Substitutions in a minibinder against a lipocalin-like protein

The target was a lipocalin-like domain-containing protein from Bacteroidota.

Target sequence: MKKNNLIIVAVITTFLISTSCSKYDEGPLISFRSKTDRLCQTWKPKKILINGAETILTPDQQKTTIEFKKDGDLYLTTYRLSIAFPLTGTWKFYDKDEKLILSIDKGDPEPQVDTVKILRLMKDELWLKQKKDNIIEIHLEPK

Starting binder sequence: SEEEEIERLREMLESLIEEFEEGLESGDLGKAASPSYQFYAVDIAEEALEFDNEELRRLVERVLELIREVREEKARQ

A model of the two together, with the target as the first chain:
Amino acid sequence: MKKNNLIIVAVITTFLISTSCSKYDEGPLISFRSKTDRLCQTWKPKKILINGAETILTPDQQKTTIEFKKDGDLYLTTYRLSIAFPLTGTWKFYDKDEKLILSIDKGDPEPQVDTVKILRLMKDELWLKQKKDNIIEIHLEPK
Amino acid sequence: SEEEEIERLREMLESLIEEFEEGLESGDLGKAASPSYQFYAVDIAEEALEFDNEELRRLVERVLELIREVREEKARQ
């Protein structure tokens, strides 16, 4: 009985996750432009937790990348059964920059829109959290 | 039941194969080339692989092969 867990992890590699209130460790003098500069790079997964429990990254997850561009564009390359799915979308800060709204085009009539909570945003660490059926947390590092 | 799930997945995989083959045969790929349909196909394939069933595995391998062929054909168009 592991098919639900496998499906959830596969969905995570396609979508990013939210929830929980956590402040950045950055001080009060850091501008919004500094946050954007830190966010706008290419990230890869380092760690994924489901309901607080760390999971082992699959080869597909290890190859996943997400790039945030300063113009609001988002590029996500995810893998399923070793098949690459290069996706595009948009992003923006939300809720006093504590969250991201991600809009991803998967070829459906409407884009998939997710809101994720930022748990940490440093130049070399991006932690995102989302609560759906499970509480999913992903820690990203620069590619 | 497990046997009912295996039969359901077999039918879904065969339907996916038919759609991909029709697109390749006609040259009008239609939804076979769409990312959302291919996402659906790999969702079904991943579910099918959880059953460790030889027939399902063979069908999954065919689906993945067809996705590759569809992508090659789209690149030529």

All structures and effects on binding described here were computed, and none was measured.

The first candidate combined Phe39→Arg, Asp43→Arg and Glu50→Asp in the binder's second helix. Phe39 had rested on target Phe85, Leu87 and Lys106, Asp43 had formed a salt bridge with target Arg80, and Glu50 had touched target Leu6. The set was predicted to weaken binding greatly. The binder docked differently, pairing Arg39 with target Asp105 and Asp50 with target Arg80. Losing both a hydrophobic contact and a charge pair probably undid the original arrangement.

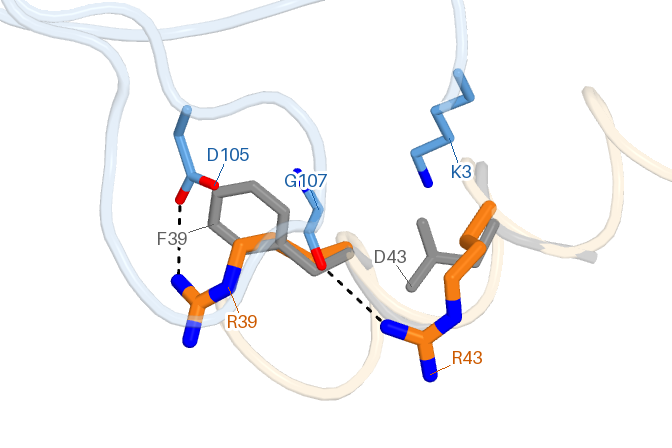
Phe39→Arg and Asp43→Arg near target Asp105 and Gly107, with the old binder laid onto the new pose, old side chains gray, new ones orange and target residues blue. Only one of the repeated predictions is pictured each time, with dashes for its possible hydrogen bonds; only those that persist from model to model count as bonds in the text.

Phe39→Lys came next with Val42→Ile, replacing a valine that lay against target Arg80 and Phe85. This pair was computed to be strongly unfavorable. No reliable placement emerged, but a charge at position 39 plausibly suited the target's hydrophobic patch poorly.

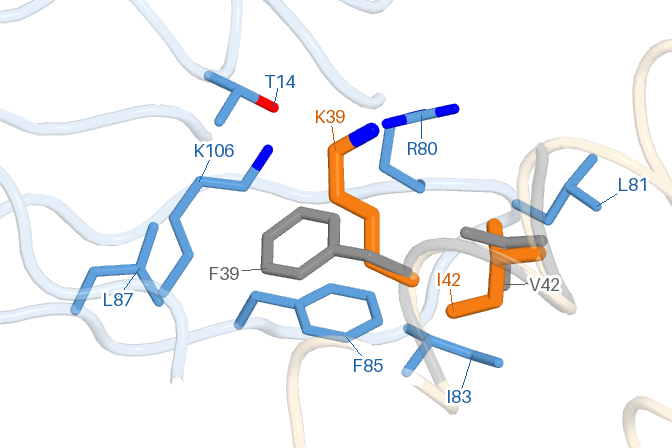
Phe39→Lys and Val42→Ile, laid onto the earlier pose beside target Arg80, Phe85 and Leu87.

Phe39→Leu was joined by Ala45→Ser and Leu49→Arg, at two positions that had only grazed target Leu81. The candidate was predicted to bind more weakly. Leu39 met target Arg80 and Phe85, and Arg49 reached target Leu81, but the binder shifted and its Glu46 lost a salt bridge to target Arg80, a possible cause.

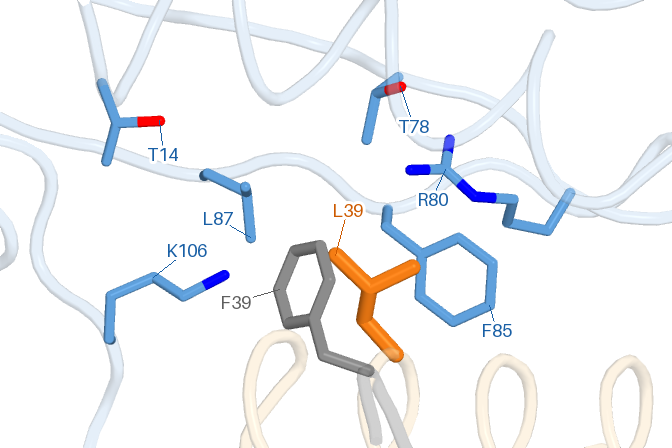
Phe39→Leu among target Arg80, Phe85, Leu87 and Lys106.

Ala45→Leu accompanied Glu46→Tyr, which replaced the glutamate that paired with target Arg80 and touched target Leu81. These were expected to hurt. In a shifted pose, Tyr46 still contacted both residues, while Leu45 found no lasting partner. Packing alone apparently did not replace the charge pair.

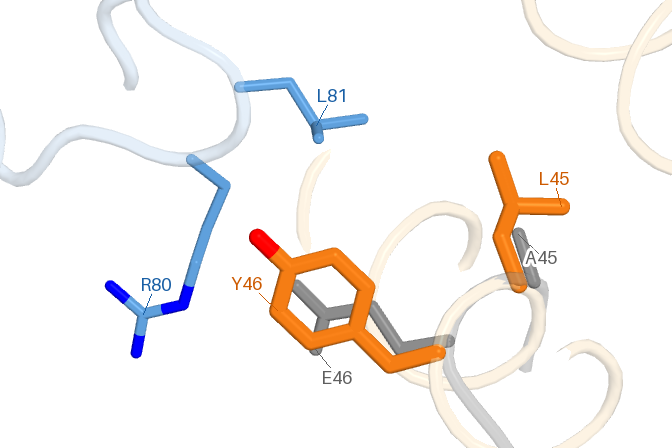
Glu46→Tyr and Ala45→Leu by target Arg80 and Leu81, with the old binder superposed on the new pose.

Another candidate carried Ser36→Tyr, Val42→Glu and Leu64→Thr. Ser36 had hydrogen-bonded to target Asp108 and, backbone to backbone, to target Lys106; Leu64, in the third helix, had touched target Leu81. The combination was predicted to be highly deleterious. The complex could not be modelled with confidence, so crowding of the target loop by tyrosine remained only a guess.

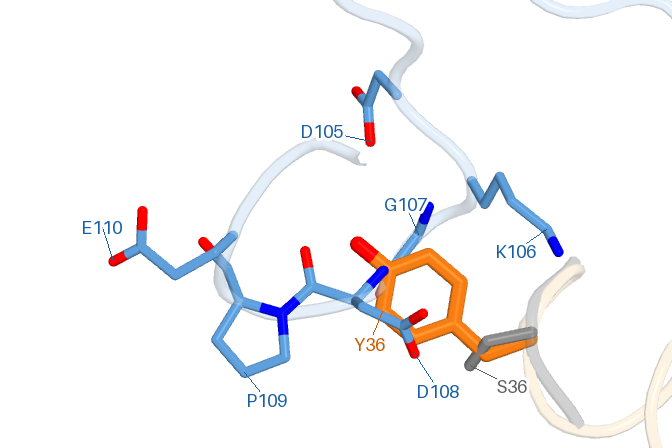
Ser36→Tyr, placed on the earlier pose near target Lys106, Gly107 and Asp108.

Phe39→Val, Glu50→Asp and Leu64→Phe altered residues facing the target's Phe85 patch, Leu6 and Leu81, respectively. Much weaker binding was predicted. Again there was no dependable pose to interpret, although the short, branched valine may have covered the patch poorly.

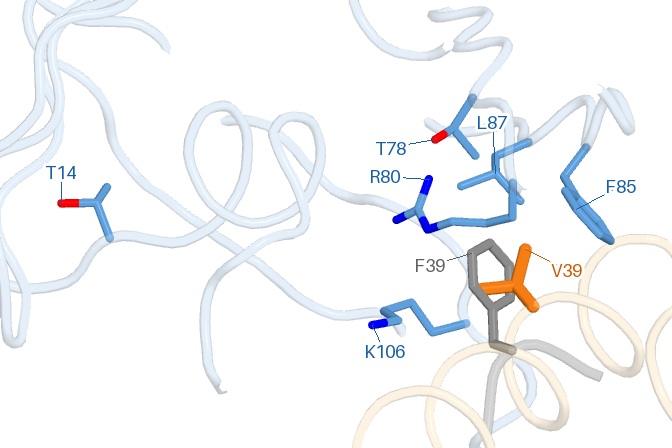
Phe39→Val with target Phe85, Leu87 and Lys106.

Still on the starting sequence, Gln38→Leu, Phe39→Leu and Leu64→Ala changed two neighbors of target Phe85 and one of target Leu81. They were predicted to strengthen binding, and this candidate became the parent sequence. Leu39 kept contact with target Phe85, while Leu38 and Ala64 only brushed the target. Binder Pro35 now settled against target Leu87 and Lys106, and Ser36 against the same lysine. Smaller side chains may have let the helix seat more closely, but no single substitution could be credited.

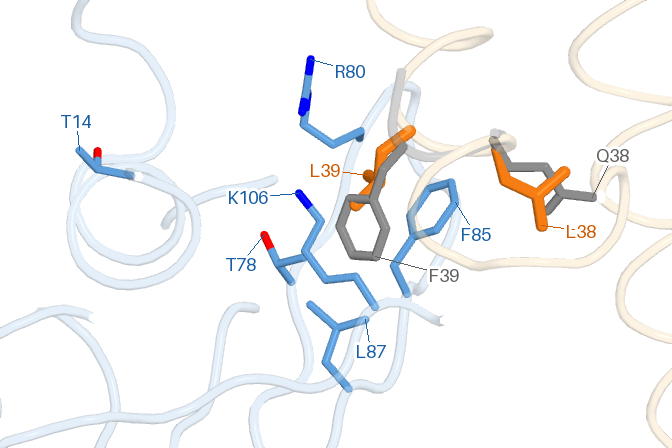
Phe39→Leu and Gln38→Leu near target Phe85, Leu87 and Lys106.

The new parent sequence received Pro35→Thr, Ala45→Tyr and Arg71→Leu. Pro35 had made the contacts just described, and Arg71, in the third helix, had hydrogen-bonded to the backbone of target Ala84. The result was computed to be very unfavorable. Although Tyr45 reached target Leu81 and Leu71 met target Ile83, Thr35 made only faint contact. The likely costs were the proline's packing and the hydrogen bond, which a leucine side chain cannot donate.

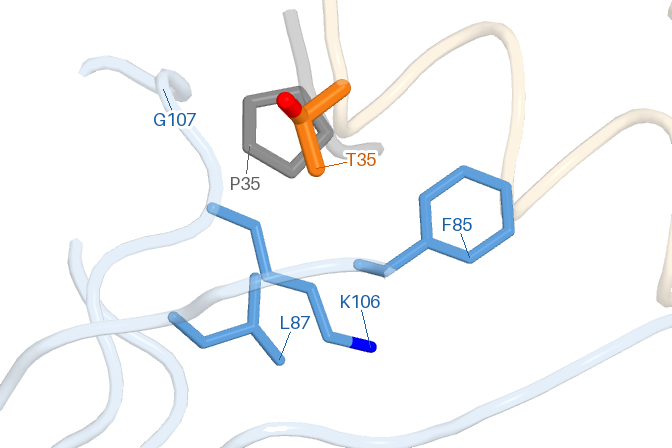
Pro35→Thr beside target Phe85, Leu87 and Lys106.

Val42→Leu, Asp43→Tyr and Glu46→Asp changed the residues around target Arg80, including both acids paired with it. They were expected to hurt considerably. Asp46 retained a salt bridge and Leu42 additionally reached target Ile83, but Tyr43 hardly engaged the target. The loss of an acid, or added bulk here, may have outweighed the extra packing.

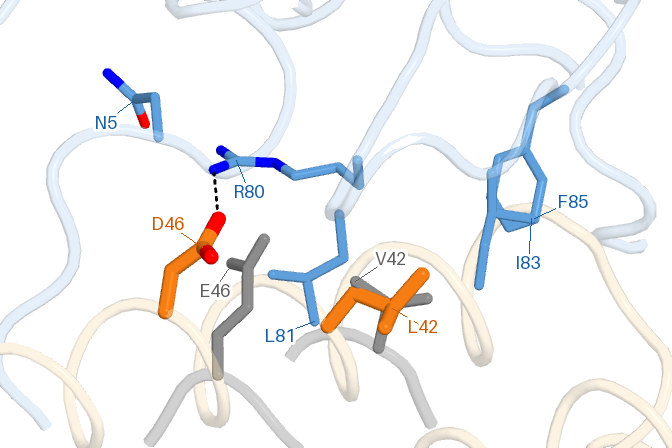
Val42→Leu and Glu46→Asp with target Arg80, Leu81, Ile83 and Phe85.

Leu39→Gln, Val42→Phe and Glu46→Gln replaced residues that together covered target Arg80, Leu81 and Phe85. This candidate was predicted to bind far more weakly. Its position on the target was uncertain, leaving polarity at 39, bulk at 42 and lost charge at 46 all as possible causes.

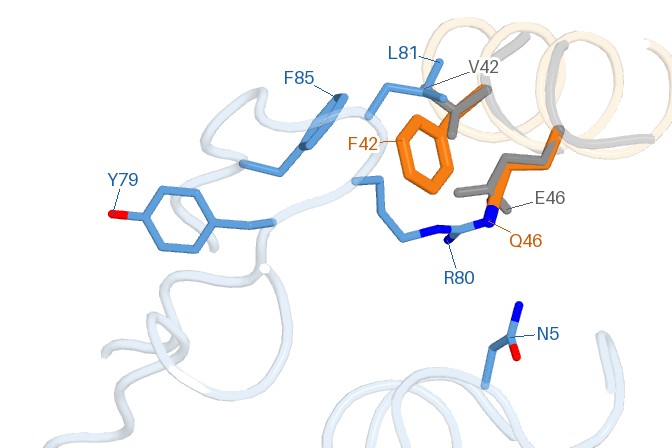
Val42→Phe and Glu46→Gln, overlaid on the earlier pose by target Arg80, Leu81 and Phe85.

Of the residues changed by Lys31→Leu, Pro35→Tyr and Glu47→Ile, only the proline had steady contacts, with target Leu87 and Lys106. The substitutions were predicted to be strongly deleterious. Tyr35 kept those partners and hydrogen-bonded to the target backbone, and Ile47 touched target Met1. However, binder Ser36 and Ile67 lost packing against target Lys106 and Phe85, respectively. The contacts did not clearly explain so large an effect.

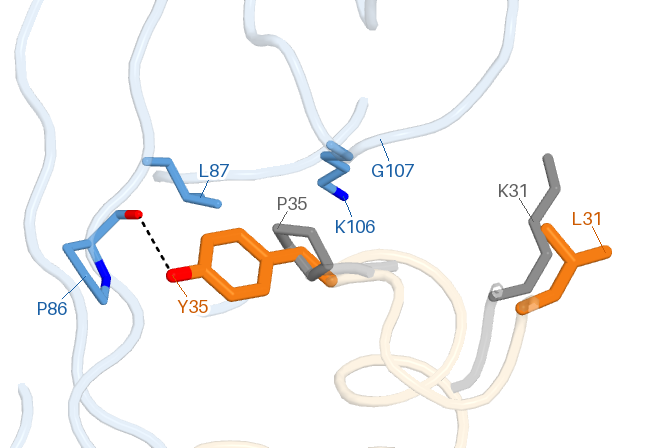
Pro35→Tyr and Lys31→Leu, shown with target Pro86, Leu87 and Lys106.

Lys31→Leu, in a binder loop, returned with Glu46→Lys and Ala64→Val. Glu46 had paired with target Arg80, and Ala64 had skimmed target Ile83. Binding was predicted to weaken. Lys46 put a positive charge beside that arginine, suggesting repulsion, and binder Ile67 and Arg68 lost their hold on target Ile83.

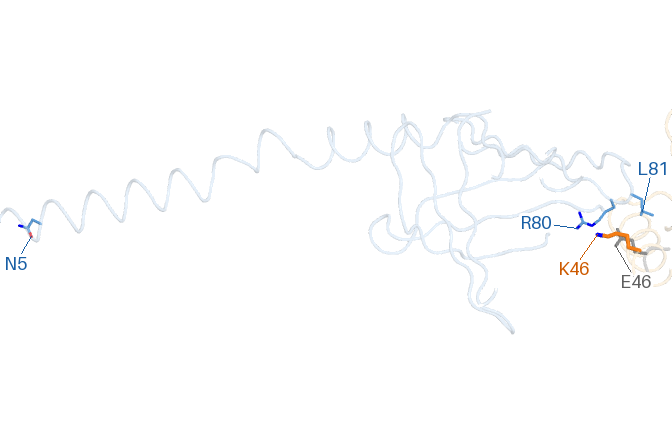
Glu46→Lys next to target Arg80 and Leu81.

Ala45→Tyr, Glu46→Gly and Arg71→Met changed a light contact with target Leu81, a partner of target Arg80 and the hydrogen-bond donor to target Ala84. Together they were computed to be markedly unfavorable. Tyr45 leaned on target Leu81, but Gly46 made no stable contact and Met71 only slight ones. Losing the salt bridge and hydrogen bond probably mattered, and glycine may also have loosened the helix.

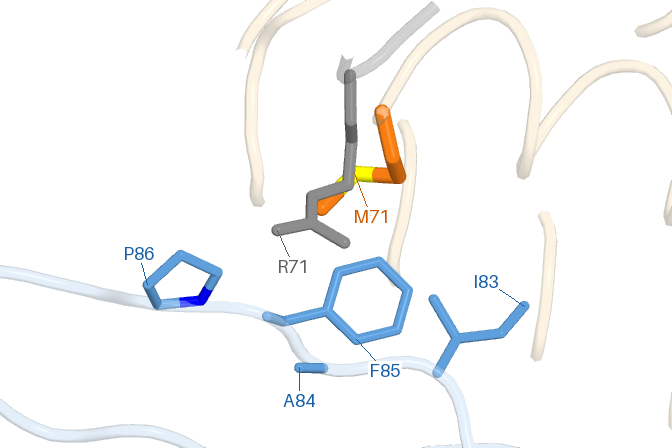
Arg71→Met along target Ile83, Ala84, Phe85 and Pro86.

Glu11→Gly and Val42→Ala altered a first-helix residue with no lasting target contact and the valine touching target Arg80, Leu81 and Phe85. The pair was predicted to be beneficial, and both entered the parent sequence. Ala42 still met target Arg80 and Leu81, while binder Leu38 gained packing on target Phe85, and Ala45 on target Leu81. A small residue at 42 plausibly let its neighbors approach, although its effect was not isolated.

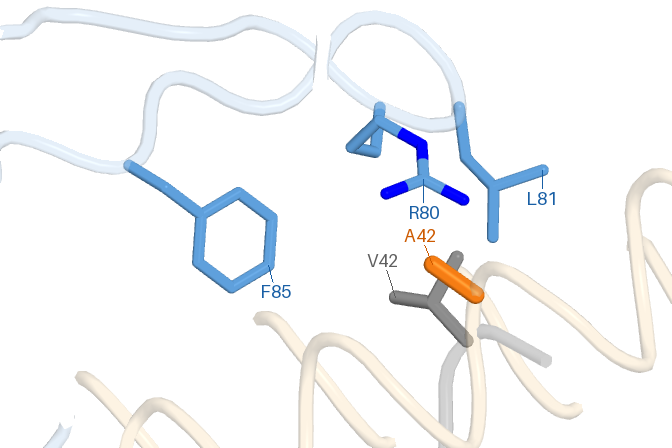
Val42→Ala amid target Arg80, Leu81 and Phe85.

Ser34→Arg and Asp43→Asn replaced a loop residue that grazed target Lys106 and an acid paired with target Arg80. The net effect was predicted to be about neutral, and the parent sequence stayed. Arg34 formed a salt bridge with target Asp108, while Asn43 held target Arg80 by a hydrogen bond. One charge pair may have offset the loss of the other.

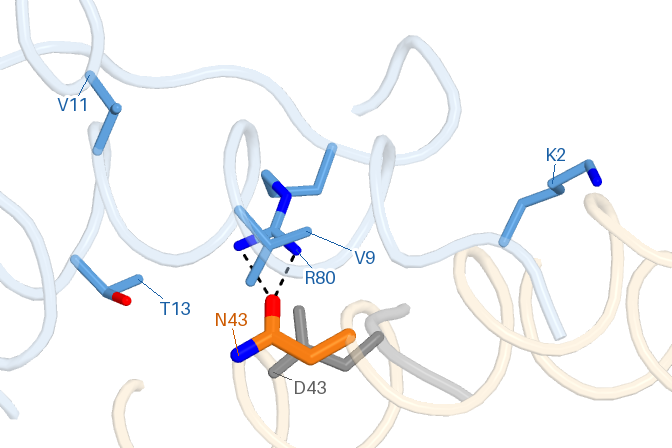
Asp43→Asn near target Lys2 and Arg80.

Pro35→Met, Asp43→Trp and Arg68→Asp changed residues whose partners included target Leu87, Arg80 and Ile83, respectively. These were expected to hurt. Met35 lay across the hydrophobic patch, but Trp43 touched only target Met1, and Asp68 scarcely reached target Ile83. The missing salt bridge and reduced third-helix packing were likely contributors.

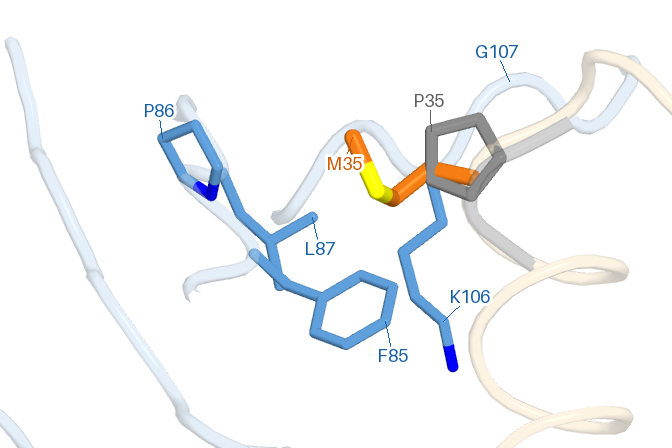
Pro35→Met with target Phe85, Leu87 and Lys106.

Asp28→Glu, Ser34→Thr and Arg71→Gln followed. Asp28 had no steady partner, Ser34 had brushed target Lys106, and Arg71 had bonded to the backbone of target Ala84. The candidate was predicted to bind more tightly and became the parent sequence. Gln71 preserved the hydrogen bond, unlike leucine or methionine, Thr34 nestled against target Gly107, and Glu28 stayed unengaged. Adding a loop contact while keeping that bond may explain the gain.

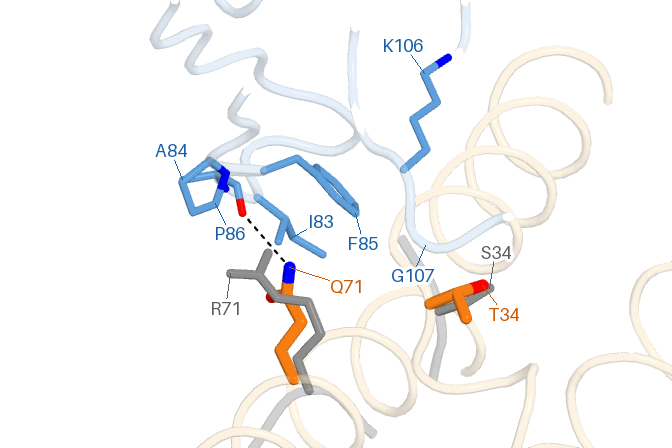
Arg71→Gln and Ser34→Thr with target Ala84, Pro86, Lys106 and Gly107.

Ser36→Trp, Ala64→Ile and Ile67→Val replaced the serine bonded to target Asp108, an alanine skimming target Leu81 and Ile83, and an isoleucine resting on target Ile83 and Phe85. The set was predicted to weaken binding. All the new side chains packed against the target, but the bond to target Asp108 disappeared, and binder Ala42 and Ala45 came off target Leu81. Extra bulk may have propped the second helix away.

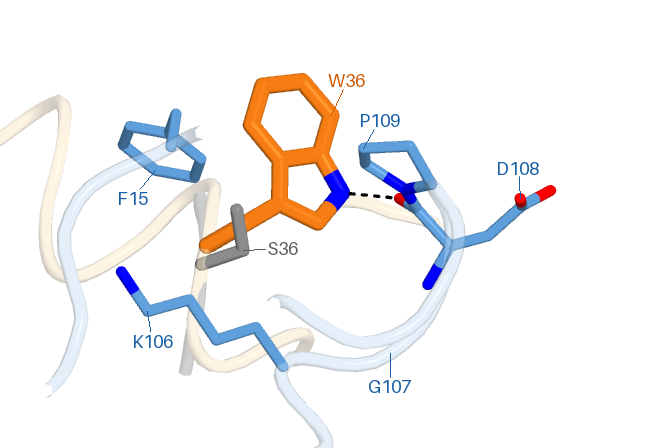
Ser36→Trp by target Lys106, Gly107 and Asp108, with the old binder aligned to the new pose.

The best design overall thus carried Glu11→Gly, Asp28→Glu, Ser34→Thr, Gln38→Leu, Phe39→Leu, Val42→Ala, Leu64→Ala and Arg71→Gln. It was predicted to bind far more tightly than the start, with a confidently modelled interface.

Final binder sequence: SEEEEIERLRGMLESLIEEFEEGLESGELGKAATPSYLLYAADIAEEALEFDNEELRRLVERVAELIREVQEEKARQ

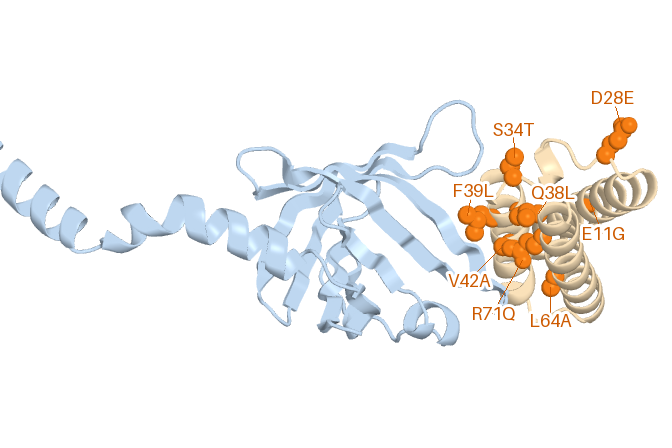
The whole final complex, with the target pale blue, the binder pale orange and side chains differing from the start as orange spheres.

Because substitutions always came in groups, the preferences of individual positions remain inferences. The predictions favored moderate-sized hydrophobic side chains over target Ile83, Phe85 and Leu87, supplied by binder Pro35, Leu38, Leu39 and Ile67, with further packing from Arg68. They favored alanine at binder positions 42, 45 and 64, near target Leu81, and the acids Asp43 and Glu46 around target Arg80, although Asn43 was tolerated alongside Arg34. At the edges they favored Thr34 against target Gly107, the small, polar Ser36 bonding to target Lys106 and Asp108, and a hydrogen-bond donor such as Gln71 for the backbone of target Ala84.

The predictions disfavored candidates with charged, polar or short branched residues at binder position 39, bulky ones at 36, 42 or 43, replacements for Pro35 or Glu46, or a nonpolar residue at 71. Overall, they favored a close fit that preserved the polar interactions over larger side chains that merely touched more of the target.